# Mutating a minibinder against a Streptomyces HEAT repeat protein

The target is a HEAT repeat domain-containing protein from an unclassified Streptomyces.

Target sequence: MRDGDLLPEITRALLSLAEAPDADVRGEAAAALAGSPDRTPAVADALAVLLGEDNQLVRLEAAYGLALRDDPRTAEAIERVGPLGDGFEHDPRVDGLWRWRWRNGNSPGE

Starting binder: MSREESAARLILLLARAREPELLEEAARIARERGMSLEEVAAEILEEVGGRDAVRLLRGEASREEFREFLRRYRRRRRR

Structure prediction before any mutation:
């Protein structure tokens, strides 16, 4: 009931974990940040950094998080995910990236 | 596993499990006490201790069990 917007405390912790030395921790942080309701630039910037992760699924999470925010880096993010194998045809993250790309692929720079 | 690593895993467990109310409650405690969320997570694990802390980090504790751990943690510091 109070103005219990506790998002800043949660976001700060997740941002710190996105830079942890353990790649599994960074990957879990990517998923948490992508799904976060925090729409501030700090989260988008962290997702962009996570596009450099070796794990393709982590890059997918980061790209999806950027797409949800309509971030201008989303086009590059989709390329950095790379080709996905079978089993992703119904993945909601892939579907979201595809919709973002379709919506933005008709821009004047086509 | 270090104190910092255990705290990190608990935070991520709660975030991954989509337990927004539990993660928010831990964050509220942190704000009330002037602590970081990581410090609160570490203290919760120290309060439960032993096998319960291991179960918690493995995601084997129910939502209701975690709420009880939080209630115990909140009570003990102020008494």
């Amino acid at each position: 009931m109070r103005d219990g917007d506790l998002l800043p405390e949660i976001t700060r912790a997740l941002l710190s974990l996105a830079e942890a030395p353990d790649a599994d921790v960074r990957g879990e942080a990517a998923a948490a940040l992508a799904g976060s309701p925090d729409r501030t630039p700090a989260v988008a910037d962290a997702l962009a950094v996570l596009l450099g992760e070796d794990n393709q699924l982590v890059r997918l999470e980061a790209a999806y998080g950027l797409a949800l925010r309509d971030d201008p880096r989303t086009a590059e993010a989709i390329e950095r995910v790379g080709p996905l194998g079978d089993g992703f045809e119904h993945d909601p993250r892939v579907d979201g990236l595809w919709r973002w790309r379709w919506r933005n692929g008709n821009s004047p720079g086509e | 596993m270090s104190r910092e690593e255990s705290a990190a895993r608990l935070i991520l467990l709660l975030a991954r499990a989509r337990e927004p109310e539990l993660l928010e409650e831990a964050a509220r405690i942190a704000r009330e006490r002037g602590m970081s969320l990581e410090e609160v997570a570490a203290e919760i694990l120290e309060e439960v201790g032993g096998r319960d802390a291991v179960r918690l980090l493995r995601g084997e504790a129910s939502r209701e069990e975690f709420r009880e751990f939080l209630r115990r943690y909140r009570r003990r510091r102020r008494r």

Nothing here has been tested at the bench: every structure and every change in binding is a computed prediction.

## The binder's first two helices

Step 1 makes Leu12Met and Arg31Pro. In helix 1, Leu12 nestles among the target's Leu17, Val25, Glu28 and Ala29. In helix 2, Arg31 reaches the target's Asp5 backbone, Leu6 and Glu9. The pair leaves the predicted hold far looser than that of the parent, the best design so far. No reliable bound arrangement emerges. Proline may disrupt the helix, though methionine could also contribute.

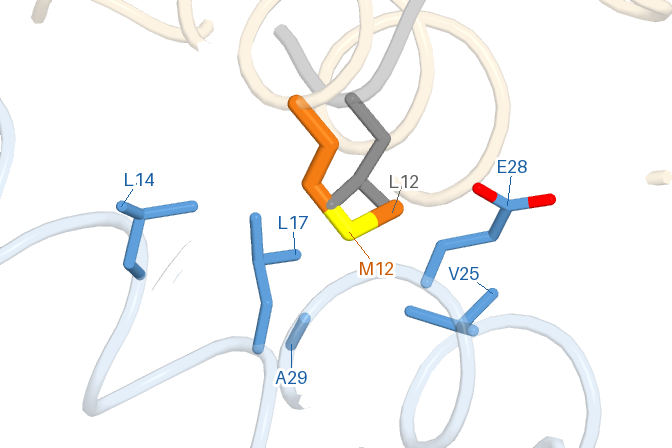
Leu12Met beside target Leu17, Val25, Glu28 and Ala29, with the old side chain gray, the new one orange and target residues blue. These views use one predicted model apiece and draw its polar contacts as dashes; the text goes by what most predictions agree on, which may be fewer bonds.

Step 2 combines Ala15Gln with Arg31Glu. Ala15, in helix 1, grazes the target's Leu14 and Ala32, while Arg31 forms a salt bridge with its Glu9. Introduced together, these mutations severely impair predicted binding. The binder's placement is again uncertain. Glutamate could repel the target's Asp5 and Glu9, and glutamine may need more room than alanine leaves.

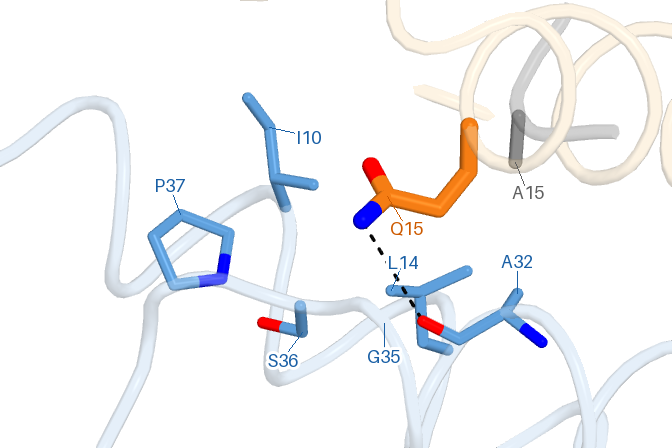
Ala15Gln near target Leu14 and Ala32.

## Around the target's Ala13 and Leu17

Step 3 makes Leu13Arg and Glu38Gln. Leu13, in helix 1, has no lasting target contact, and Glu38, in helix 3, pairs with the target's Arg12. The predicted interface is better than the parent's, so both carry forward. Arg13 remains uninvolved, while Gln38 rests against target Ala13 and hydrogen-bonds to Ser16. The binder's Glu24 also gains target Leu6. A neutral side chain may suit position 38, though neither mutation is tested alone.

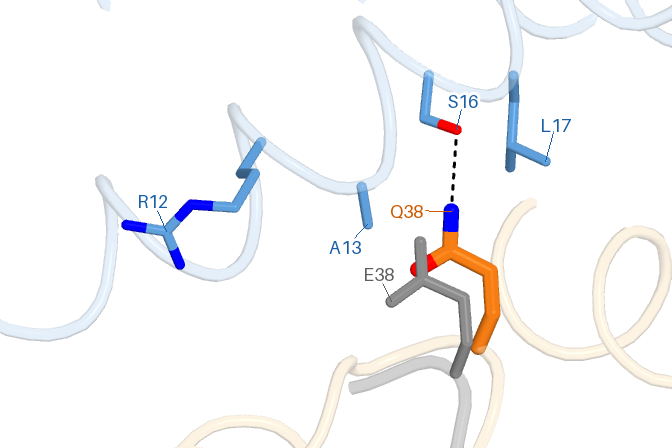
Glu38Gln near target Arg12, Ala13 and Ser16.

Step 4 pairs Ile11Val with Pro20Met. Ile11, in helix 1, leans on the target's Leu17, whereas Pro20, in helix 2, makes no consistent contact. Following these mutations, the binder is expected to bind more tightly, and this design becomes the parent. Val11 keeps Leu17, and Met20 reaches target Ile10 and Pro37. The binder's Arg16 gains target Glu28 and its Arg18 hydrogen-bonds to the Gly35 backbone, although Arg31 leaves Leu6. The added hydrophobic contact at position 20 is a plausible contributor.

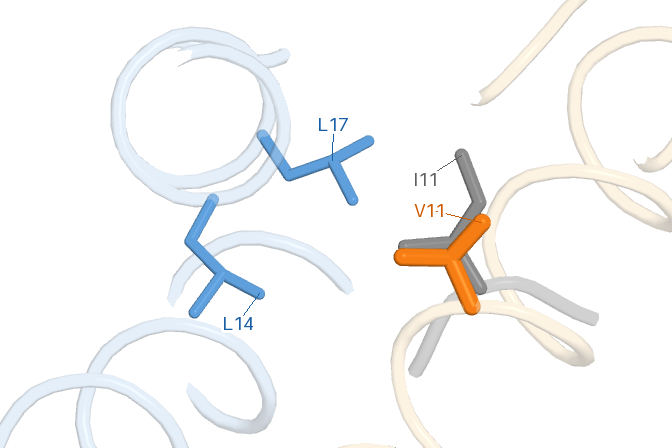
Ile11Val beside target Leu14 and Leu17.

## The faces of helices 1 and 2

Step 5 makes Glu5Thr and Leu12Val in helix 1. Glu5 lies near the target's like-charged Asp22, and Leu12 contacts its Leu17, Glu28 and Ala29. This variant is predicted to bind far worse. Thr5 only brushes Asp22, and Val12 keeps the same partners, so the contacts offer little explanation. Valine, shorter and less suited to helices, may fill the site poorly.

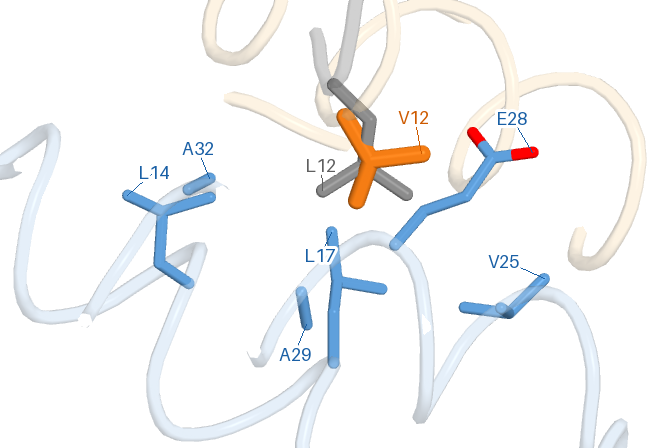
Leu12Val among target Leu17, Glu28 and Ala29.

Step 6 introduces Arg16Met and Glu24Tyr. Arg16, in helix 1, lies across the target's Ala31 and Ala32 and forms a salt bridge with Glu28. Glu24, in helix 2, touches target Leu6 and the like-charged Asp3. With these mutations, the modelled grip is worse. Met16 keeps the alanines but loses Glu28, Tyr24 adds target Ile10, and the binder's Met20 loses Pro37. The lost contacts may outweigh what tyrosine adds.

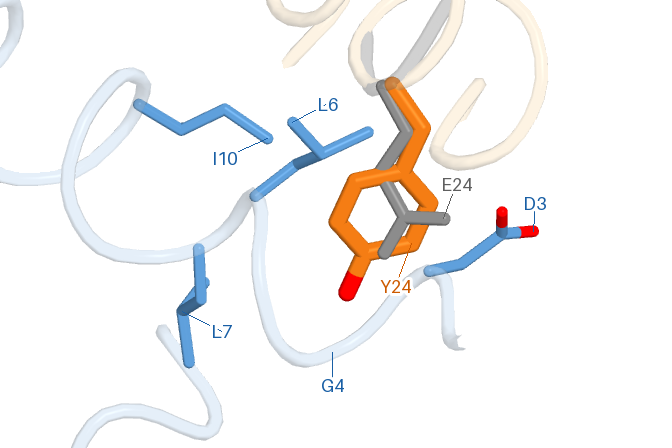
Glu24Tyr near target Asp3, Leu6 and Ile10.

Step 7 tests Ala27Ile alone, where helix 2 meets the target's Leu6. It leaves the computed hold much looser. Ile27 contacts target Glu9 and Ile10 instead. The binder's Arg9 gains a salt bridge to Glu28, but its Arg16, Arg31 and Leu37 lose contacts with target Glu28, Asp5 and Ile10, respectively. The branched side chain probably shifts the binder out of its fit.

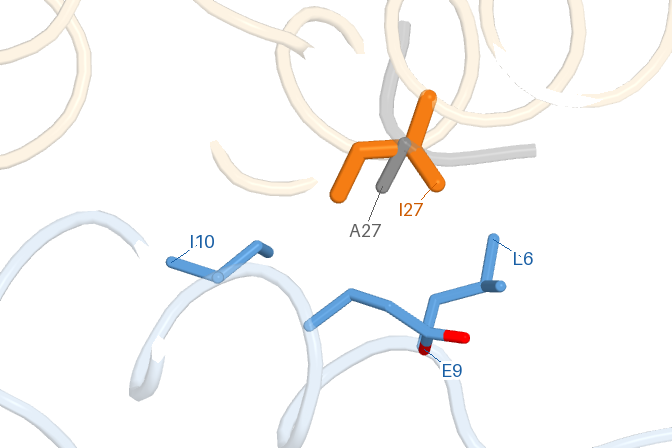
Ala27Ile beside target Leu6, Glu9 and Ile10.

## The charged edges and the binder's loop

Step 8 is Glu5Ile, replacing the glutamate near the target's Asp22. Introduced into this binder, it improves predicted binding and is kept. Ile5 hardly meets Asp22, while the binder's Ala8 gains target Val25. Relief of charge repulsion is a likely reason. Threonine removes that charge too, which casts suspicion on Leu12Val in step 5.

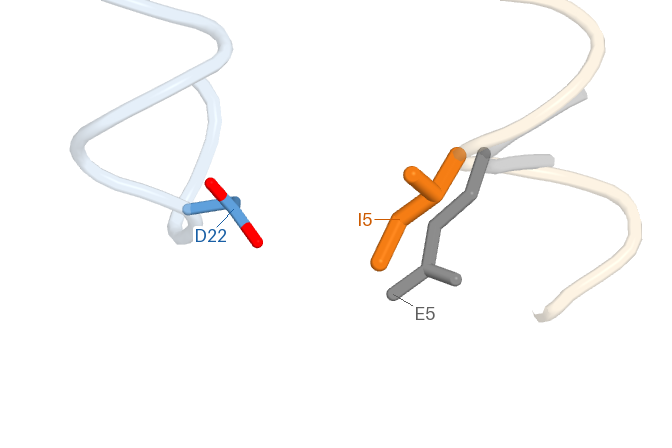
Glu5Ile near target Asp22.

Step 9 combines Ala15Leu and Arg31Lys. Ala15 sits against the target's Leu14, and Arg31 now forms salt bridges with its Asp5 and Glu9. The predicted interface is far poorer than the parent's. Leu15 adds target Ala32, while Lys31 touches Glu9 without either bridge. The binder's Arg16 loses Ala31 and Ala32, and its Arg18 loses Gly35. Bulk at position 15 may displace these neighbors, but lysine could share the blame.

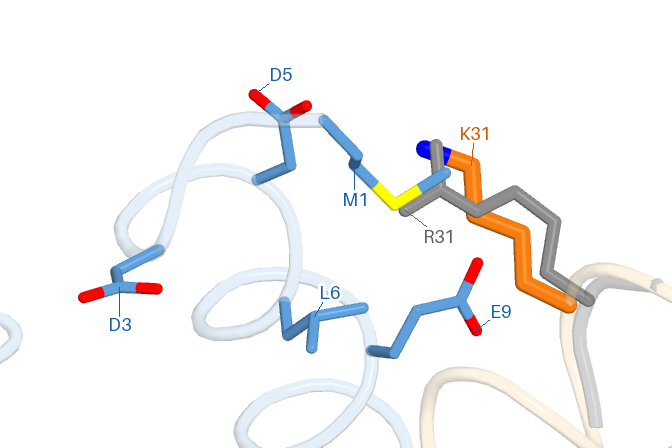
Arg31Lys near target Asp5 and Glu9.

Step 10 makes Arg18Gln in the loop after helix 1, where arginine hydrogen-bonds to the target's Gly35 backbone. Following this mutation, the binder is expected to bind about as tightly as the parent, which is retained. Gln18 only skims Gly35, suggesting that the hydrogen bond adds little.

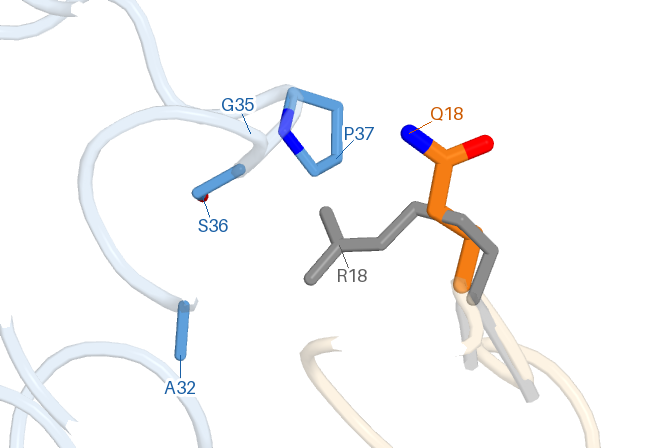
Arg18Gln near target Gly35, Ser36 and Pro37.

Step 11 tests Arg31Gln, replacing the partner of the target's Asp5 and Glu9. This variant is predicted to bind about the same, and the parent stays. Gln31 has only glancing contact with target Leu6 and Glu9. The salt bridges thus appear dispensable, perhaps because water competes for these charges. Their loss alone is unlikely to explain steps 1, 2 and 9.

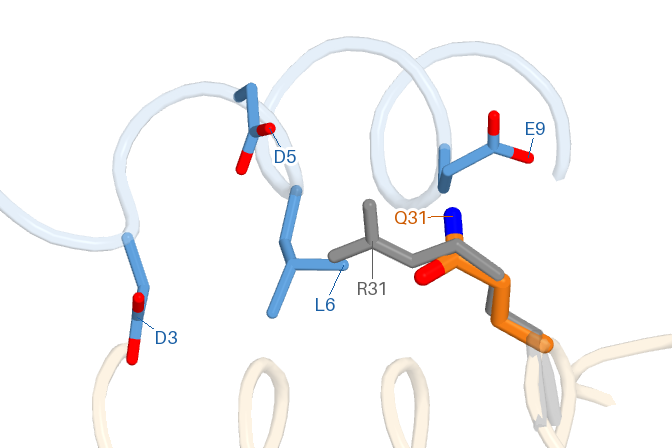
Arg31Gln near target Asp5, Leu6 and Glu9.

Step 12 pairs Ile5Arg with Leu23Phe. Ile5 is just within reach of the target's Asp22, and Leu23, in helix 2, rests on its Ile10. With this pair, the modelled grip is much worse. Arg5 forms a salt bridge with Asp22 and Phe23 keeps Ile10, but the binder's Ala8, Arg16 and Arg18 lose target Leu17, Ala31 and Gly35, respectively. The ring may be too bulky, or the new bridge may pull helix 1 out of position.

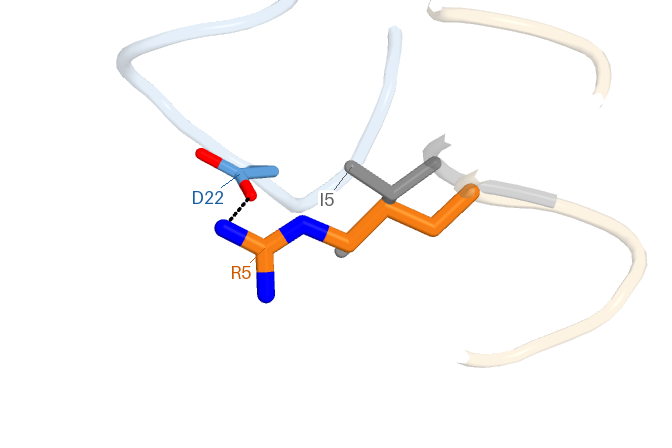
Ile5Arg near target Asp22.

## Hydrophobic contacts along the target's first helix

Step 13 is Gln38Leu, at a position now touching the target's Ala13 and Leu17. It leaves the predicted hold about as it was and is not adopted. Leu38 keeps both partners, while the binder's Ala8, Val11 and Arg18 lose target Val25, Leu17 and Gly35, respectively. The site seems to accept either uncharged side chain.

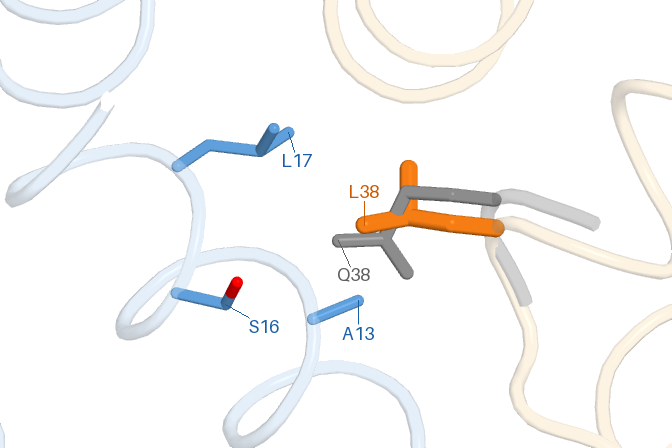
Gln38Leu beside target Ala13, Ser16 and Leu17.

Step 14 makes Arg31Asn and Leu37Ala. Arg31 pairs with the target's Asp5 and Glu9, and Leu37, in helix 3, covers its Ile10 and Ala13. Together the mutations sharply impair computed binding. Asn31 merely brushes target Leu6 and Glu9, Ala37 has no lasting contact, and the binder's Gln38 loses Ala13. Since glutamine is tolerated at 31, losing leucine's hydrophobic bulk is the likelier cause, though asparagine may also weaken the helix.

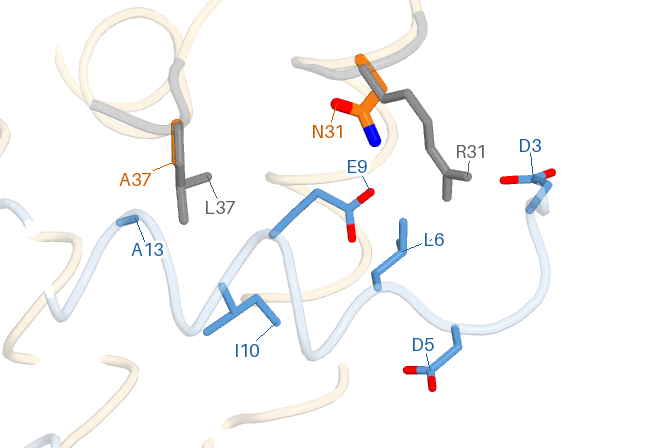
Arg31Asn and Leu37Ala near target Asp5, Glu9, Ile10 and Ala13.

Step 15 combines Val11Ile and Met20Leu. Val11 touches the target's Leu17, and Met20 spans its Ile10 and Pro37. The predicted interface roughly equals that of the parent, which stays. Ile11 keeps Leu17, while Leu20 holds only Pro37. Both positions seem to tolerate similar hydrophobic residues, hinting that replacing proline matters more than shortening isoleucine in step 4.

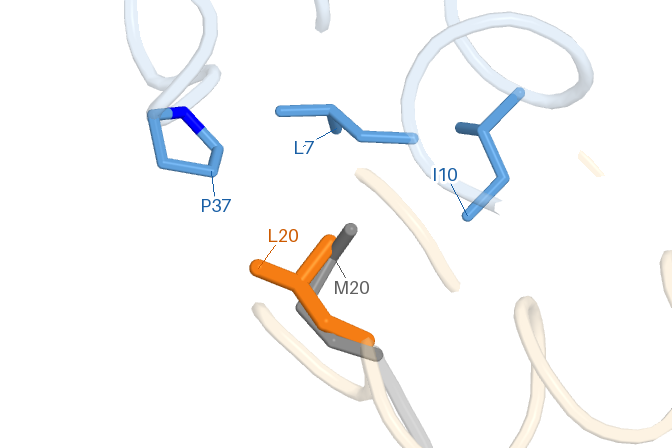
Met20Leu near target Leu7, Ile10 and Pro37.

## Binder position 8 and the periphery

Step 16 tests Ala8Phe, where helix 1 lies against the target's Leu17 and Val25. Following this mutation, the binder is expected to bind far less tightly. It finds no convincing position on the target, probably because the ring cannot fit the space alanine occupies.

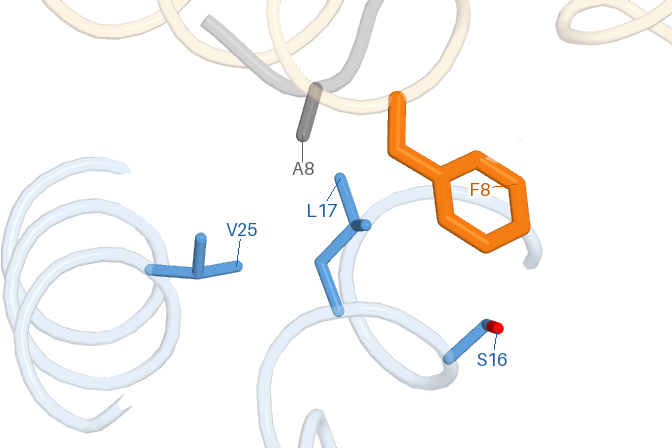
Ala8Phe beside target Ser16, Leu17 and Val25.

Step 17 makes Ala8Leu and Arg28Lys. Ala8 faces the target's Leu17 and Val25, and Arg28, in helix 2, lies along its Leu6. This variant is predicted to bind much worse, with no dependable model of the complex. Crowding at position 8 would fit step 16, although lysine's effect is not isolated.

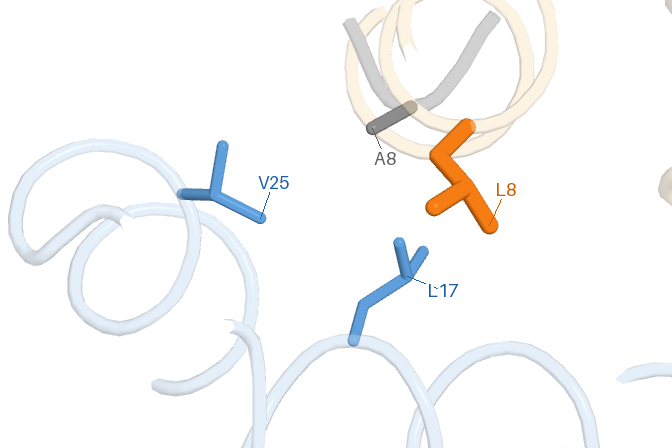
Ala8Leu beside target Leu17 and Val25.

Step 18 again replaces the alanine facing target Leu17 and Val25 with leucine, pairing Ala8Leu with Glu24Asp. Glu24 touches the target's Leu6. With this pair, the modelled grip is far worse. The bound arrangement is again unresolved. Aspartate may contribute, but the shared Ala8Leu is the simpler explanation.

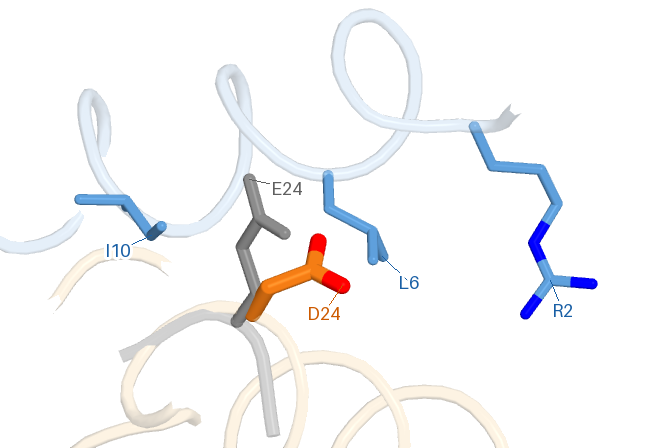
Glu24Asp near target Arg2, Leu6 and Ile10.

Step 19 introduces Arg18Tyr and Arg31Leu. Arg18 hydrogen-bonds to the target's Gly35, and Arg31 pairs with its Asp5 and Glu9. The mutations leave the predicted hold much looser. Tyr18 grazes Gly35, Leu31 grazes target Leu6, and the binder's Ala15 loses Leu14. Glutamine gives up the same polar bonds at either position with little effect, so these more hydrophobic residues may be unsuitable, or the losses may matter only together.

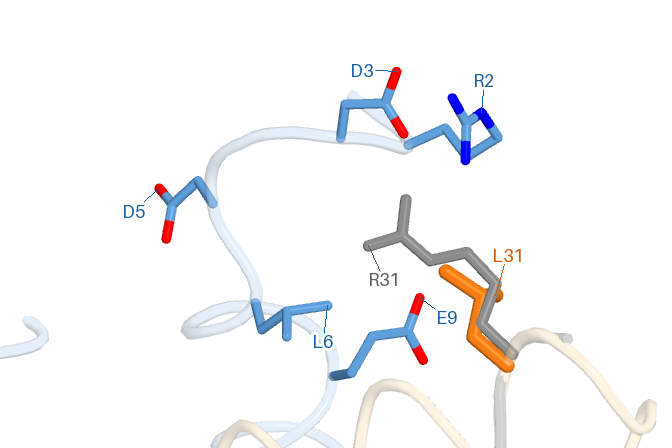
Arg31Leu near target Asp5, Leu6 and Glu9.

## The whole interface

The best design comes from step 8 and carries Glu5Ile, Ile11Val, Leu13Arg, Pro20Met and Glu38Gln. Its interface is modelled with confidence, and it is predicted to bind far better than the starting binder.

Final binder: MSREISAARLVLRLARAREMELLEEAARIARERGMSLQEVAAEILEEVGGRDAVRLLRGEASREEFREFLRRYRRRRRR

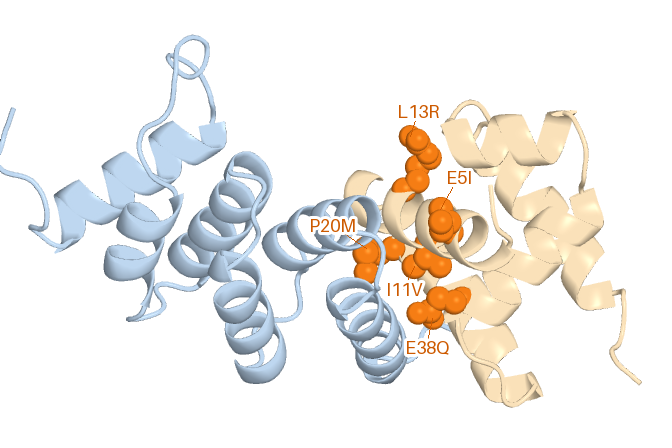
The final complex, with the target pale blue, the binder pale orange and the side chains that differ from the start as orange spheres.

The predictions favor a closely fitted, mostly hydrophobic interface. On binder helix 1, they favor alanine at 8 against target Leu17 and Val25, valine or isoleucine at 11, and leucine at 12 among target Leu17, Val25, Glu28 and Ala29. On helices 2 and 3, methionine or leucine suits position 20 by target Pro37, Leu23 and Leu37 cover target Ile10, and glutamine or leucine suits 38 by target Ala13 and Leu17. The binder's Ala15, Arg16, Glu24 and Arg28 are also worth keeping, though the evidence for them, as for Leu12, Leu23 and Leu37, comes only from paired mutations.

At the edges, the predictions favor isoleucine over glutamate at binder position 5, near target Asp22, and accept arginine or glutamine at either 18 or 31. They argue against enlarging the binder's Ala8 or Ala27 and, less firmly, against enlarging Ala15, shortening Leu12 or Leu37, or trading a snug fit for an extra salt bridge.